Editing a minibinder against a bifunctional DNA primase/polymerase

The target was a bifunctional DNA primase/polymerase from Nocardiaceae, possibly a single domain of it, and the binder was a 94-residue helical minibinder. All structures and binding outcomes here came from computational prediction, and none was measured in an experiment.

Target sequence: MPEYLRMSARWVMWKLVTRGGLPTKMPIQPTGAPASSTDRATWSPWSRVKPAARKGFVLGEGIGCIDLDHCLIDGEPTDAAAAFLATLPPTYIEVSPSGDGLHVWGRIPAGRGRRYRTDDGLRVERYSTGRYITVTERPWRGSVCRLADLSDVS

Starting design: MSARLRRRILAAHERLDDDLHNNPHNEDDRSPNDPLIDAFLARVLPLLGGRFDRRDFRRALRDFLANGGSAREFGRAFVAELDRQEARRRRRAA

The two are predicted to dock like this:
């Protein structure tokens, strides 16, 4: 995992709970108190979340994420995913919590989130503010331990 | 719950996941009524026999997506919760 992420005090934990029989991904502080992706006072340094199984990073200050959903079949990228990944500068990439997606980390200017499908059918979400992204610490085999500039990625 | 009901609930969530990716929009969309979510609720709520309020379900789903979850993940967690609640009811009735 890139040191810039570890040195940022933008960490939360999270838990899966139910409310009225419906699922909720509740962000929490290491103390168990509620956290918020918009309240910096509720974020923690890496050292406080490092032992946690369920942690996330609050996007911002030039750090963003491209979420590629349903892009792995038995751990192997689809043709559409492989084509998209080949266009990227080498950067930090994790396997998503589901095991069938990828989280592509990099430097992305603050801006509106986007959700779209490529011409060959890849499902893409791009975010740079206003949420946290689960960090799995499962580097994908094509991953490098740095944050590349992703501002030109569509 | 029955295998048939489970499949239908999960299929509805898979359809919503696909619809969200086929109809891209920016986060600045401020419509309180997302037509894709409304179409999904019209498909799933009748399967649930009035057990869940439409506003509560929409709110839970929107919050789950906003916290980095997917419609697919929501569906899997939801059916797991229904199974747990049914098991608890059976224990209380015994």
């Amino acid at each position: 995992m890139p040191e810039y992420l570890r040195m940022s005090a933008r960490w939360v934990m999270w838990k899966l709970v139910t409310r009225g029989g419906l699922p909720t991904k509740m962000p929490i502080q290491p103390t168990g108190a509620p956290a918020s992706s918009t309240d910096r006072a509720t974020w923690s340094p890496w050292s406080r979340v490092k032992p946690a199984a369920r942690k996330g990073f609050v996007l911002g200050e030039g750090i963003g994420c491209i979420d590629l959903d349903h892009c792995l079949i038995d751990g192997e990228p689809t043709d559409a995913a492989a084509a998209f990944l080949a266009t990227l500068p080498p950067t930090y990439i994790e396997v998503s919590p589901s095991g069938d997606g990828l989280h592509v980390w990099g430097r992305i200017p603050a801006g509106r989130g986007r959700r779209y499908r490529t011409d060959d059918g890849l499902r893409v979400e791009r975010y740079s503010t206003g949420r946290y992204i689960t960090v799995t610490e499962r580097p994908w085999r094509g991953s490098v331990c740095r944050l590349a500039d992703l501002s030109d990625v569509s | 719950m029955s295998a048939r009901l489970r499949r239908r609930i999960l299929a509805a969530h898979e359809r919503l996941d696909d619809d969200l990716h086929n109809n891209p929009h920016n986060e600045d969309d401020r419509s309180p009524n997302d037509p894709l979510i409304d179409a999904f609720l019209a498909r799933v709520l009748p399967l649930l026999g009035g057990r869940f309020d439409r506003r509560d379900f929409r709110r839970a789903l929107r919050d789950f997506l906003a916290n980095g979850g997917s419609a697919r993940e929501f569906g899997r967690a939801f059916v797991a919760e229904l199974d747990r609640q049914e098991a608890r009811r059976r224990r209380r009735a015994a």

The starting design sat across two patches. Its helix 1 faced a charged stretch of target strands, where binder D17 and D18 paired with R123, H21 hydrogen-bonded to E125, and N22 to R117. Helices 3 and 4 and a nearby loop gathered F52, F57, A60, F64, F74, A77 and F78 around a largely nonpolar patch centred on target L22 and P23. Binder R72 also reached target H70 and D100. Each mutant was made from the best design so far and compared with it.

1. F64I changed a helix 3 phenylalanine that rested against target L16, P23, T24 and K25. Predicted affinity was much lower, and the edit was dropped. The mutant could not be placed reliably on the target. Isoleucine is also hydrophobic, but it is shorter and branches near the backbone, so it probably could not cover the same surface as a flat ring.

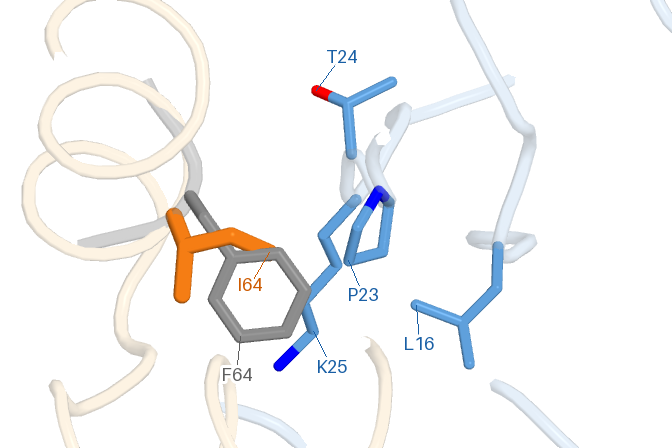
F64I is shown with target L16, P23, T24 and K25, with the old side chain gray, the new one orange and target residues blue. Here and below, any dashes link polar atoms that lie close in one sampled model; the text counts only contacts that most of the models share.

2. N26F/F64W/N67D altered a loop residue touching target R112, the same helix 3 ring, and an asparagine that touched target Y132 and hydrogen-bonded to the K25 backbone. This mutant was expected to be a weaker binder and was set aside. F26 and W64 kept their predecessors' partners, while D67 stayed against Y132 but lost the hydrogen bond. Aspartate lacks asparagine's amide donor, which may have mattered, though the edits could not be judged separately.

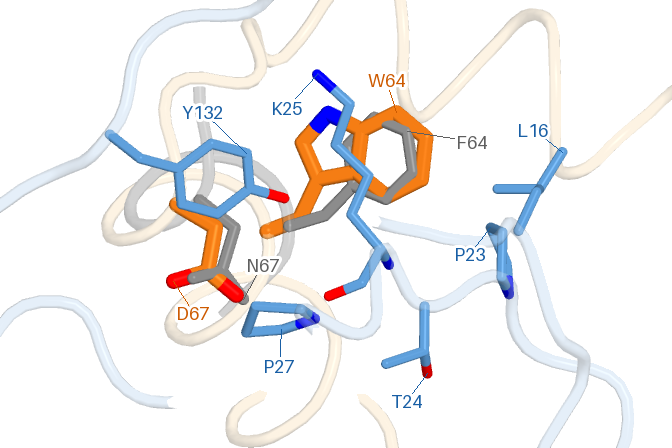
F64W and N67D are shown with target L16, P23, T24, K25, P27 and Y132.

3. H21F replaced the helix 1 histidine that leaned on target R123 and hydrogen-bonded to E125. Computed binding went up, and this became the best design so far. F21 gave up the hydrogen bond but lay across target R115, Y116, R117, R123 and E125, while binder N26 and E27 lost some loop contacts. Arginine offers a long hydrocarbon stem and a flat charged tip, so even this polar patch plausibly suited an aromatic ring.

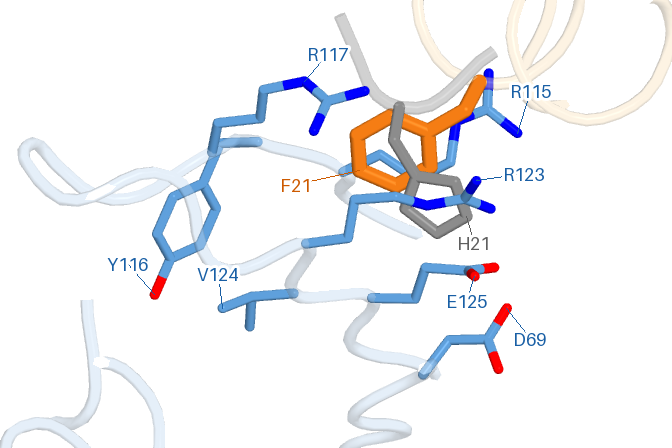
H21F is shown with target R115, Y116, R117, R123 and E125.

4. N23H/F64N/F78Q changed a loop residue with no lasting target contact, the ring beside target L16 and P23 to K25, and a helix 4 ring against target L22 and P23. The mutant was predicted to bind far more weakly and was discarded. No dependable complex emerged. Putting polar amides in place of two phenylalanines likely stripped away hydrophobic cover, although no single edit could be blamed.

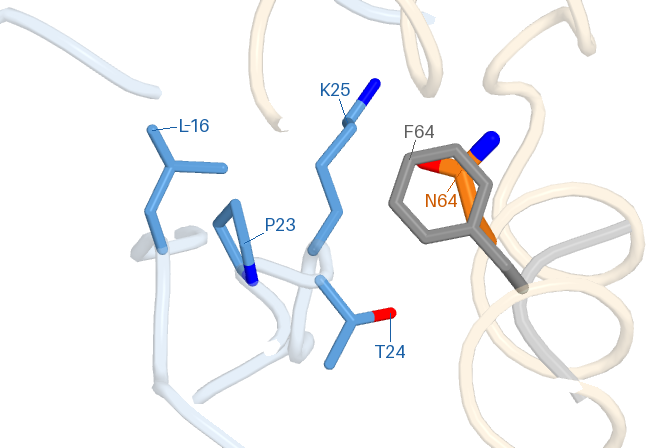
F64N is shown with target L16, P23, T24 and K25.

5. D17E/E81R/Q85W involved the aspartate paired with target R123 and close to D69, a helix 4 glutamate against target T18 and G21, and a glutamine that grazed G21. Computed binding fell sharply, so none was kept. The mutant's position on the target was uncertain, leaving no contacts to explain the loss. The charge reversal and added bulk on helix 4 were possible causes.

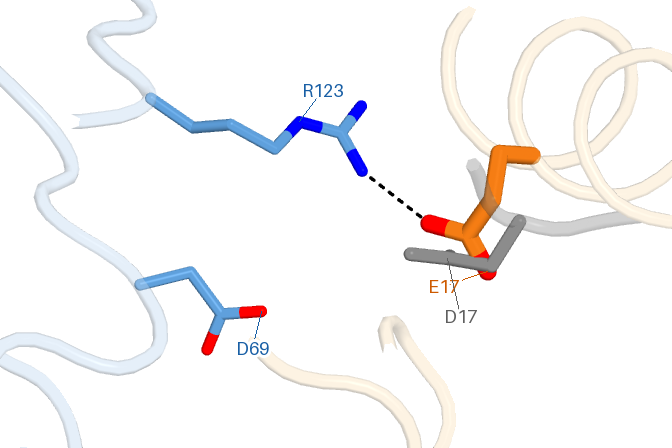
D17E is shown with target D69 and R123.

6. N22D/F57Y/A77L changed the asparagine hydrogen-bonded to target R117, a helix 3 ring on target L22, and a helix 4 alanine touching target P23. Predicted affinity was higher, and all three joined H21F in the best design so far. Binder D22 formed a salt bridge with R117, and Y57 stayed on target L22. L77 reached target L16 as well as P23, while F64 lost touch with L16. Charge pairing and fuller hydrophobic filling could both have helped, but their shares were unknown.

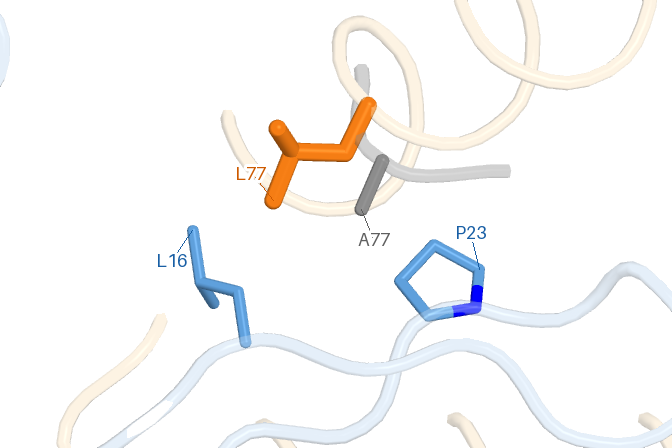
A77L is shown with target L16 and P23.

7. R30Y replaced a loop arginine that had no regular partner on the target. Predicted affinity was about the same, and the edit was not adopted. Y30 did lie against target R115 and hydrogen-bond to it. A new contact need not bring a net gain, perhaps because holding a loop still and displacing water carry costs of their own.

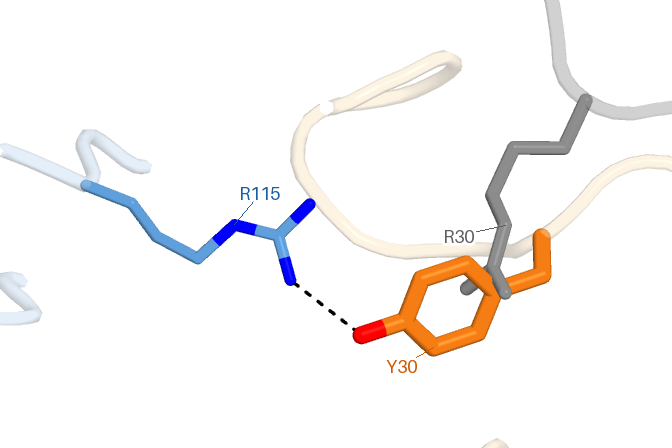
R30Y is shown with target R115, with the old binder laid onto the new pose.

8. F21W/A60I/F78R changed the ring spanning target R115 to R117 and R123 to E125, the alanine beside target L22, and the ring against target L22 and P23. The result was expected to be a much weaker binder and was rejected. It had no trustworthy placement. Crowding from tryptophan or isoleucine, or a charge in the hydrophobic cluster, could each have been responsible.

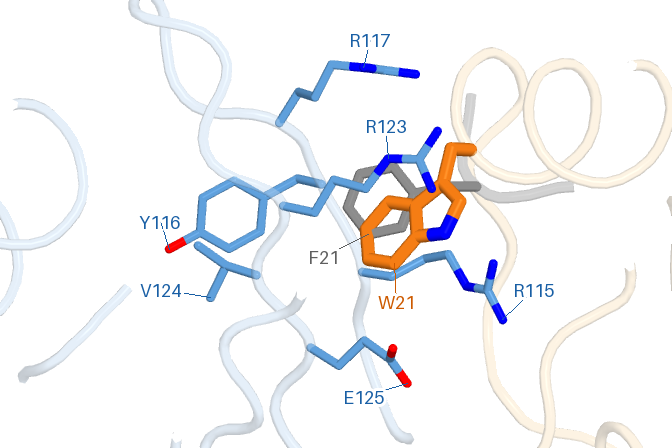
F21W is shown with target R115, Y116, R117, R123, V124 and E125.

9. R58A shortened a helix 3 arginine that made no consistent contact with the target. Computed binding held level, and the best design so far stayed as it was. A58 made no consistent contact either, suggesting that this position lay outside the working interface.

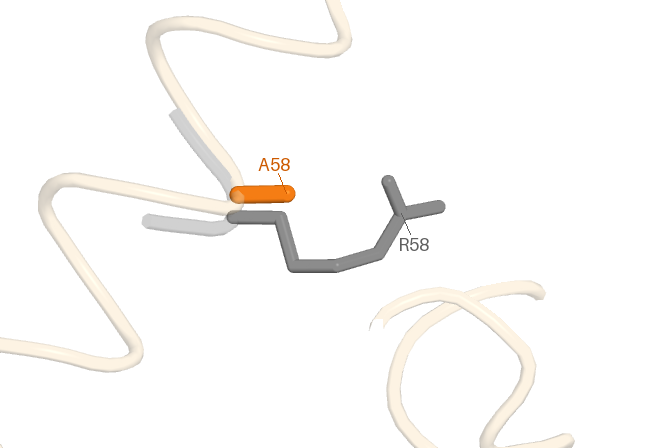
R58A is shown with no target residue close enough to be drawn.

10. F21Y/E27R/F52Y altered the ring on the target's charged strands, a loop glutamate brushing target G113, and a loop ring against target G21 and L22. The mutant was predicted to bind about as tightly and was not carried forward. Y21 hydrogen-bonded to target E125 but lost R117 and V124. R27 only skimmed target R112 to R114, and Y52 kept the same partners. Both ring sites seemed to tolerate a hydroxyl, though opposing effects may have cancelled.

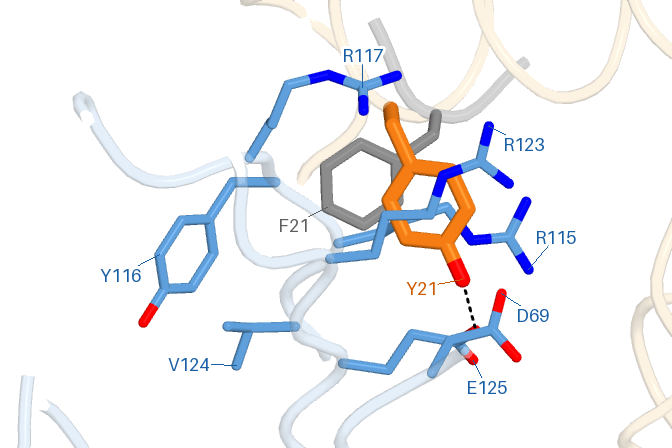
F21Y is shown with target R115, Y116, R117, R123, V124 and E125.

11. D17E/F21Y/A60Q changed the aspartate paired with target R123, the ring over the strands around R123, and the alanine touching target L22. Predicted affinity was essentially unchanged, and the edits were left behind. E17 kept the salt bridge. Y21 hydrogen-bonded to target E125 and, backbone to backbone, to R117, while Q60 stayed on target L22 and hydrogen-bonded to T24. These bonds may simply have replaced equally good ones to water.

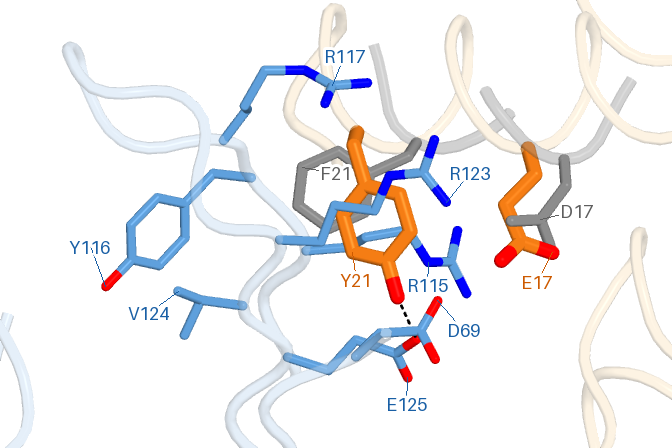
F21Y and D17E are shown with target D69, R115, Y116, R117, R123 and E125.

12. A60R/F64M/F74S replaced the alanine on target L22, the ring along target P23 to K25, and a helix 4 ring on P23. Computed binding went down steeply, and the mutant was dropped. The prediction did not settle on a credible complex. Losing two rings while adding a long charged side chain probably disrupted the nonpolar cluster, and possibly the binder's own fold.

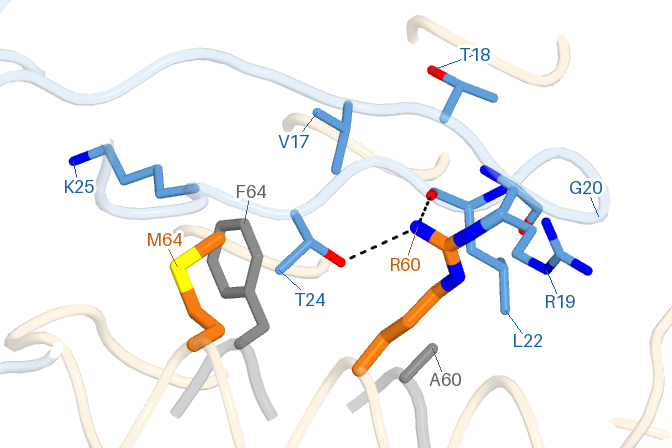
A60R and F64M are shown with target T18, R19, G20, L22, T24 and K25.

13. D17E, on its own, lengthened the acid that paired with target R123 and sat near the like-charged D69. The mutant was expected to be an equally strong binder and was not retained. E17 remained near D69 but lost the salt bridge, while binder L20 and E27 gained contacts with target R115 and G113, respectively. That bridge therefore looked dispensable, and the loss in mutant 5 more likely came from its helix 4 edits.

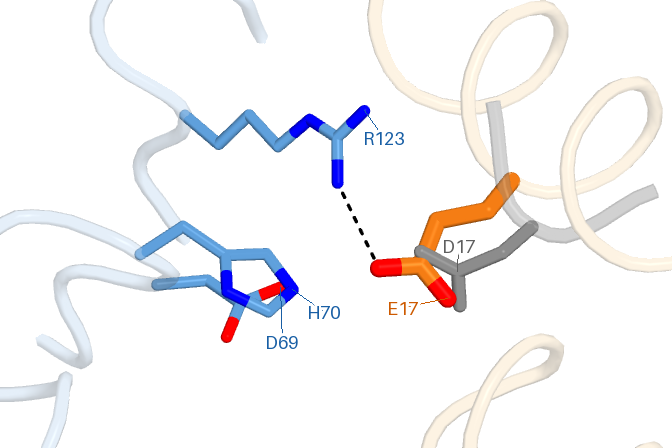
D17E is shown with target D69, H70 and R123.

14. D18Y replaced the helix 1 aspartate that formed salt bridges with target R117 and R123. Predicted affinity was far lower, and D18 stayed. Y18 made only glancing contact with R117. The large ring may have fitted poorly beside the arginines, but the contacts alone did not establish the cause.

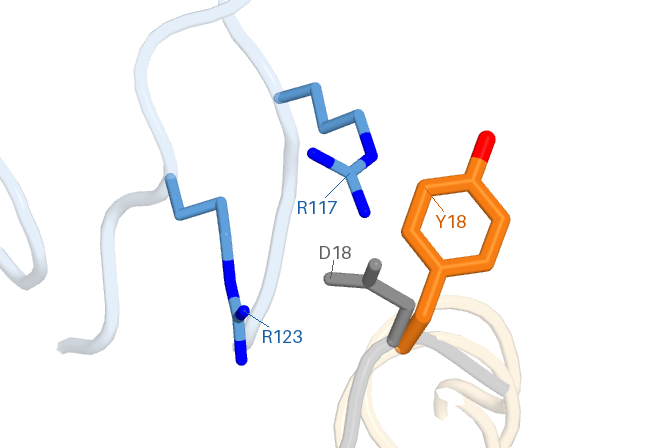
D18Y is shown with target R117 and R123.

15. D18H put histidine in place of the same aspartate, the partner of target R117 and R123. Computed binding hardly moved, and the edit was not taken up. H18 only brushed the arginines, while binder H25 gained a hydrogen bond to target R115. Since the salt bridges vanished here too, their loss alone was unlikely to explain mutant 14. Histidine's smaller, more polar ring may have been easier to accommodate, or the new bond may have compensated.

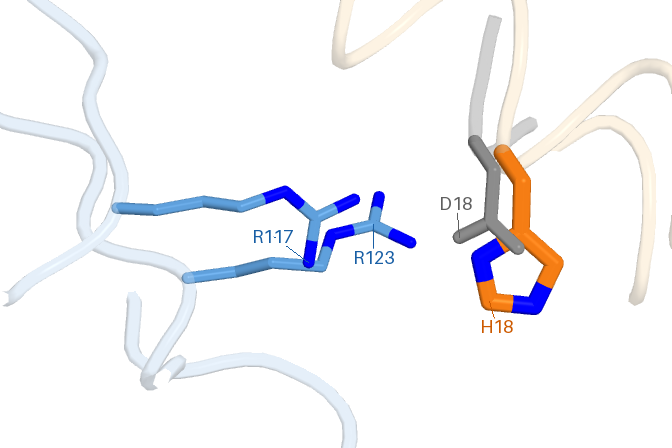
D18H is shown with target R117 and R123.

16. L77W enlarged the helix 4 leucine that rested on target L16 and P23. The mutant was predicted to bind more weakly, so L77 remained. W77 touched the same residues, and binder D28 gained a hydrogen bond to the target G113 backbone. The extra bulk found no new partner and may have strained a space that leucine already filled.

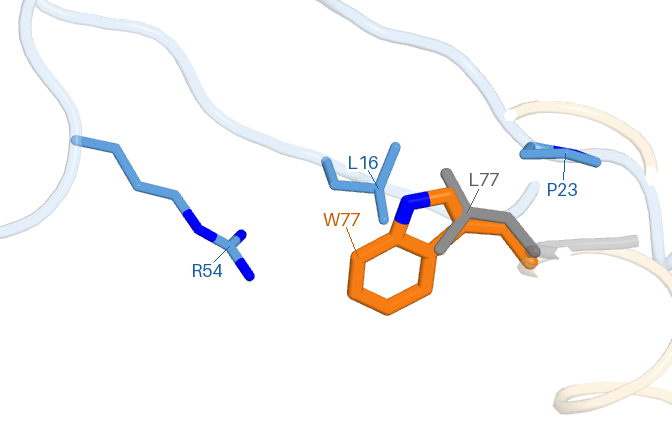
L77W is shown with target L16, P23 and R54.

The best design overall was mutant 6, carrying H21F/N22D/F57Y/A77L. Its predicted affinity was much higher than the starting design's, and its interface was modelled with confidence.

Final design: MSARLRRRILAAHERLDDDLFDNPHNEDDRSPNDPLIDAFLARVLPLLGGRFDRRDYRRALRDFLANGGSAREFGRLFVAELDRQEARRRRRAA

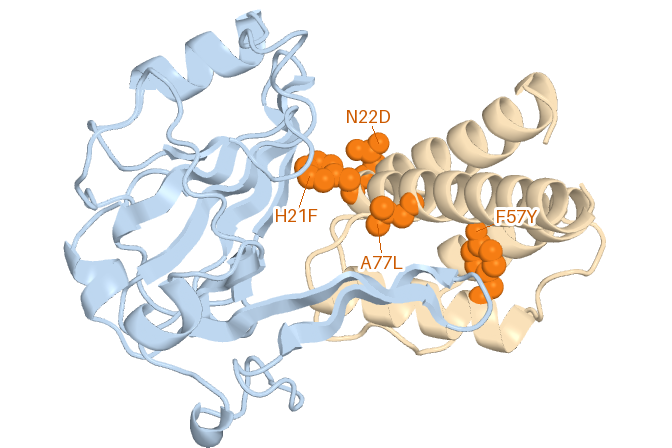
The whole final complex is shown with the target pale blue, the binder pale orange and side chains that differ from the start as orange spheres.

On the target's charged strands, the predictions favored a single aromatic ring at binder position 21, lying across R115 to R117 and R123 to E125. Phenylalanine gave the only gain traceable to one edit, and tyrosine appeared comparable in combinations. The favored design flanked that ring with acids, D18 and D22, facing the target arginines. Position 18 also accepted histidine but not tyrosine, and position 17 accepted either acid.

Around target L16 and L22 to K25, the predictions favored a well-fitted hydrophobic cluster: aromatic rings at binder positions 52, 57, 64, 74 and 78, and leucine rather than tryptophan at 77. At its rim they retained N67 against the target K25 backbone, R72 by H70 and D100, and E81 by T18 and G21. They argued against isoleucine at 64 and against combinations that traded the cluster's rings for polar or charged side chains. Extra hydrogen bonds at the edges brought no predicted gain.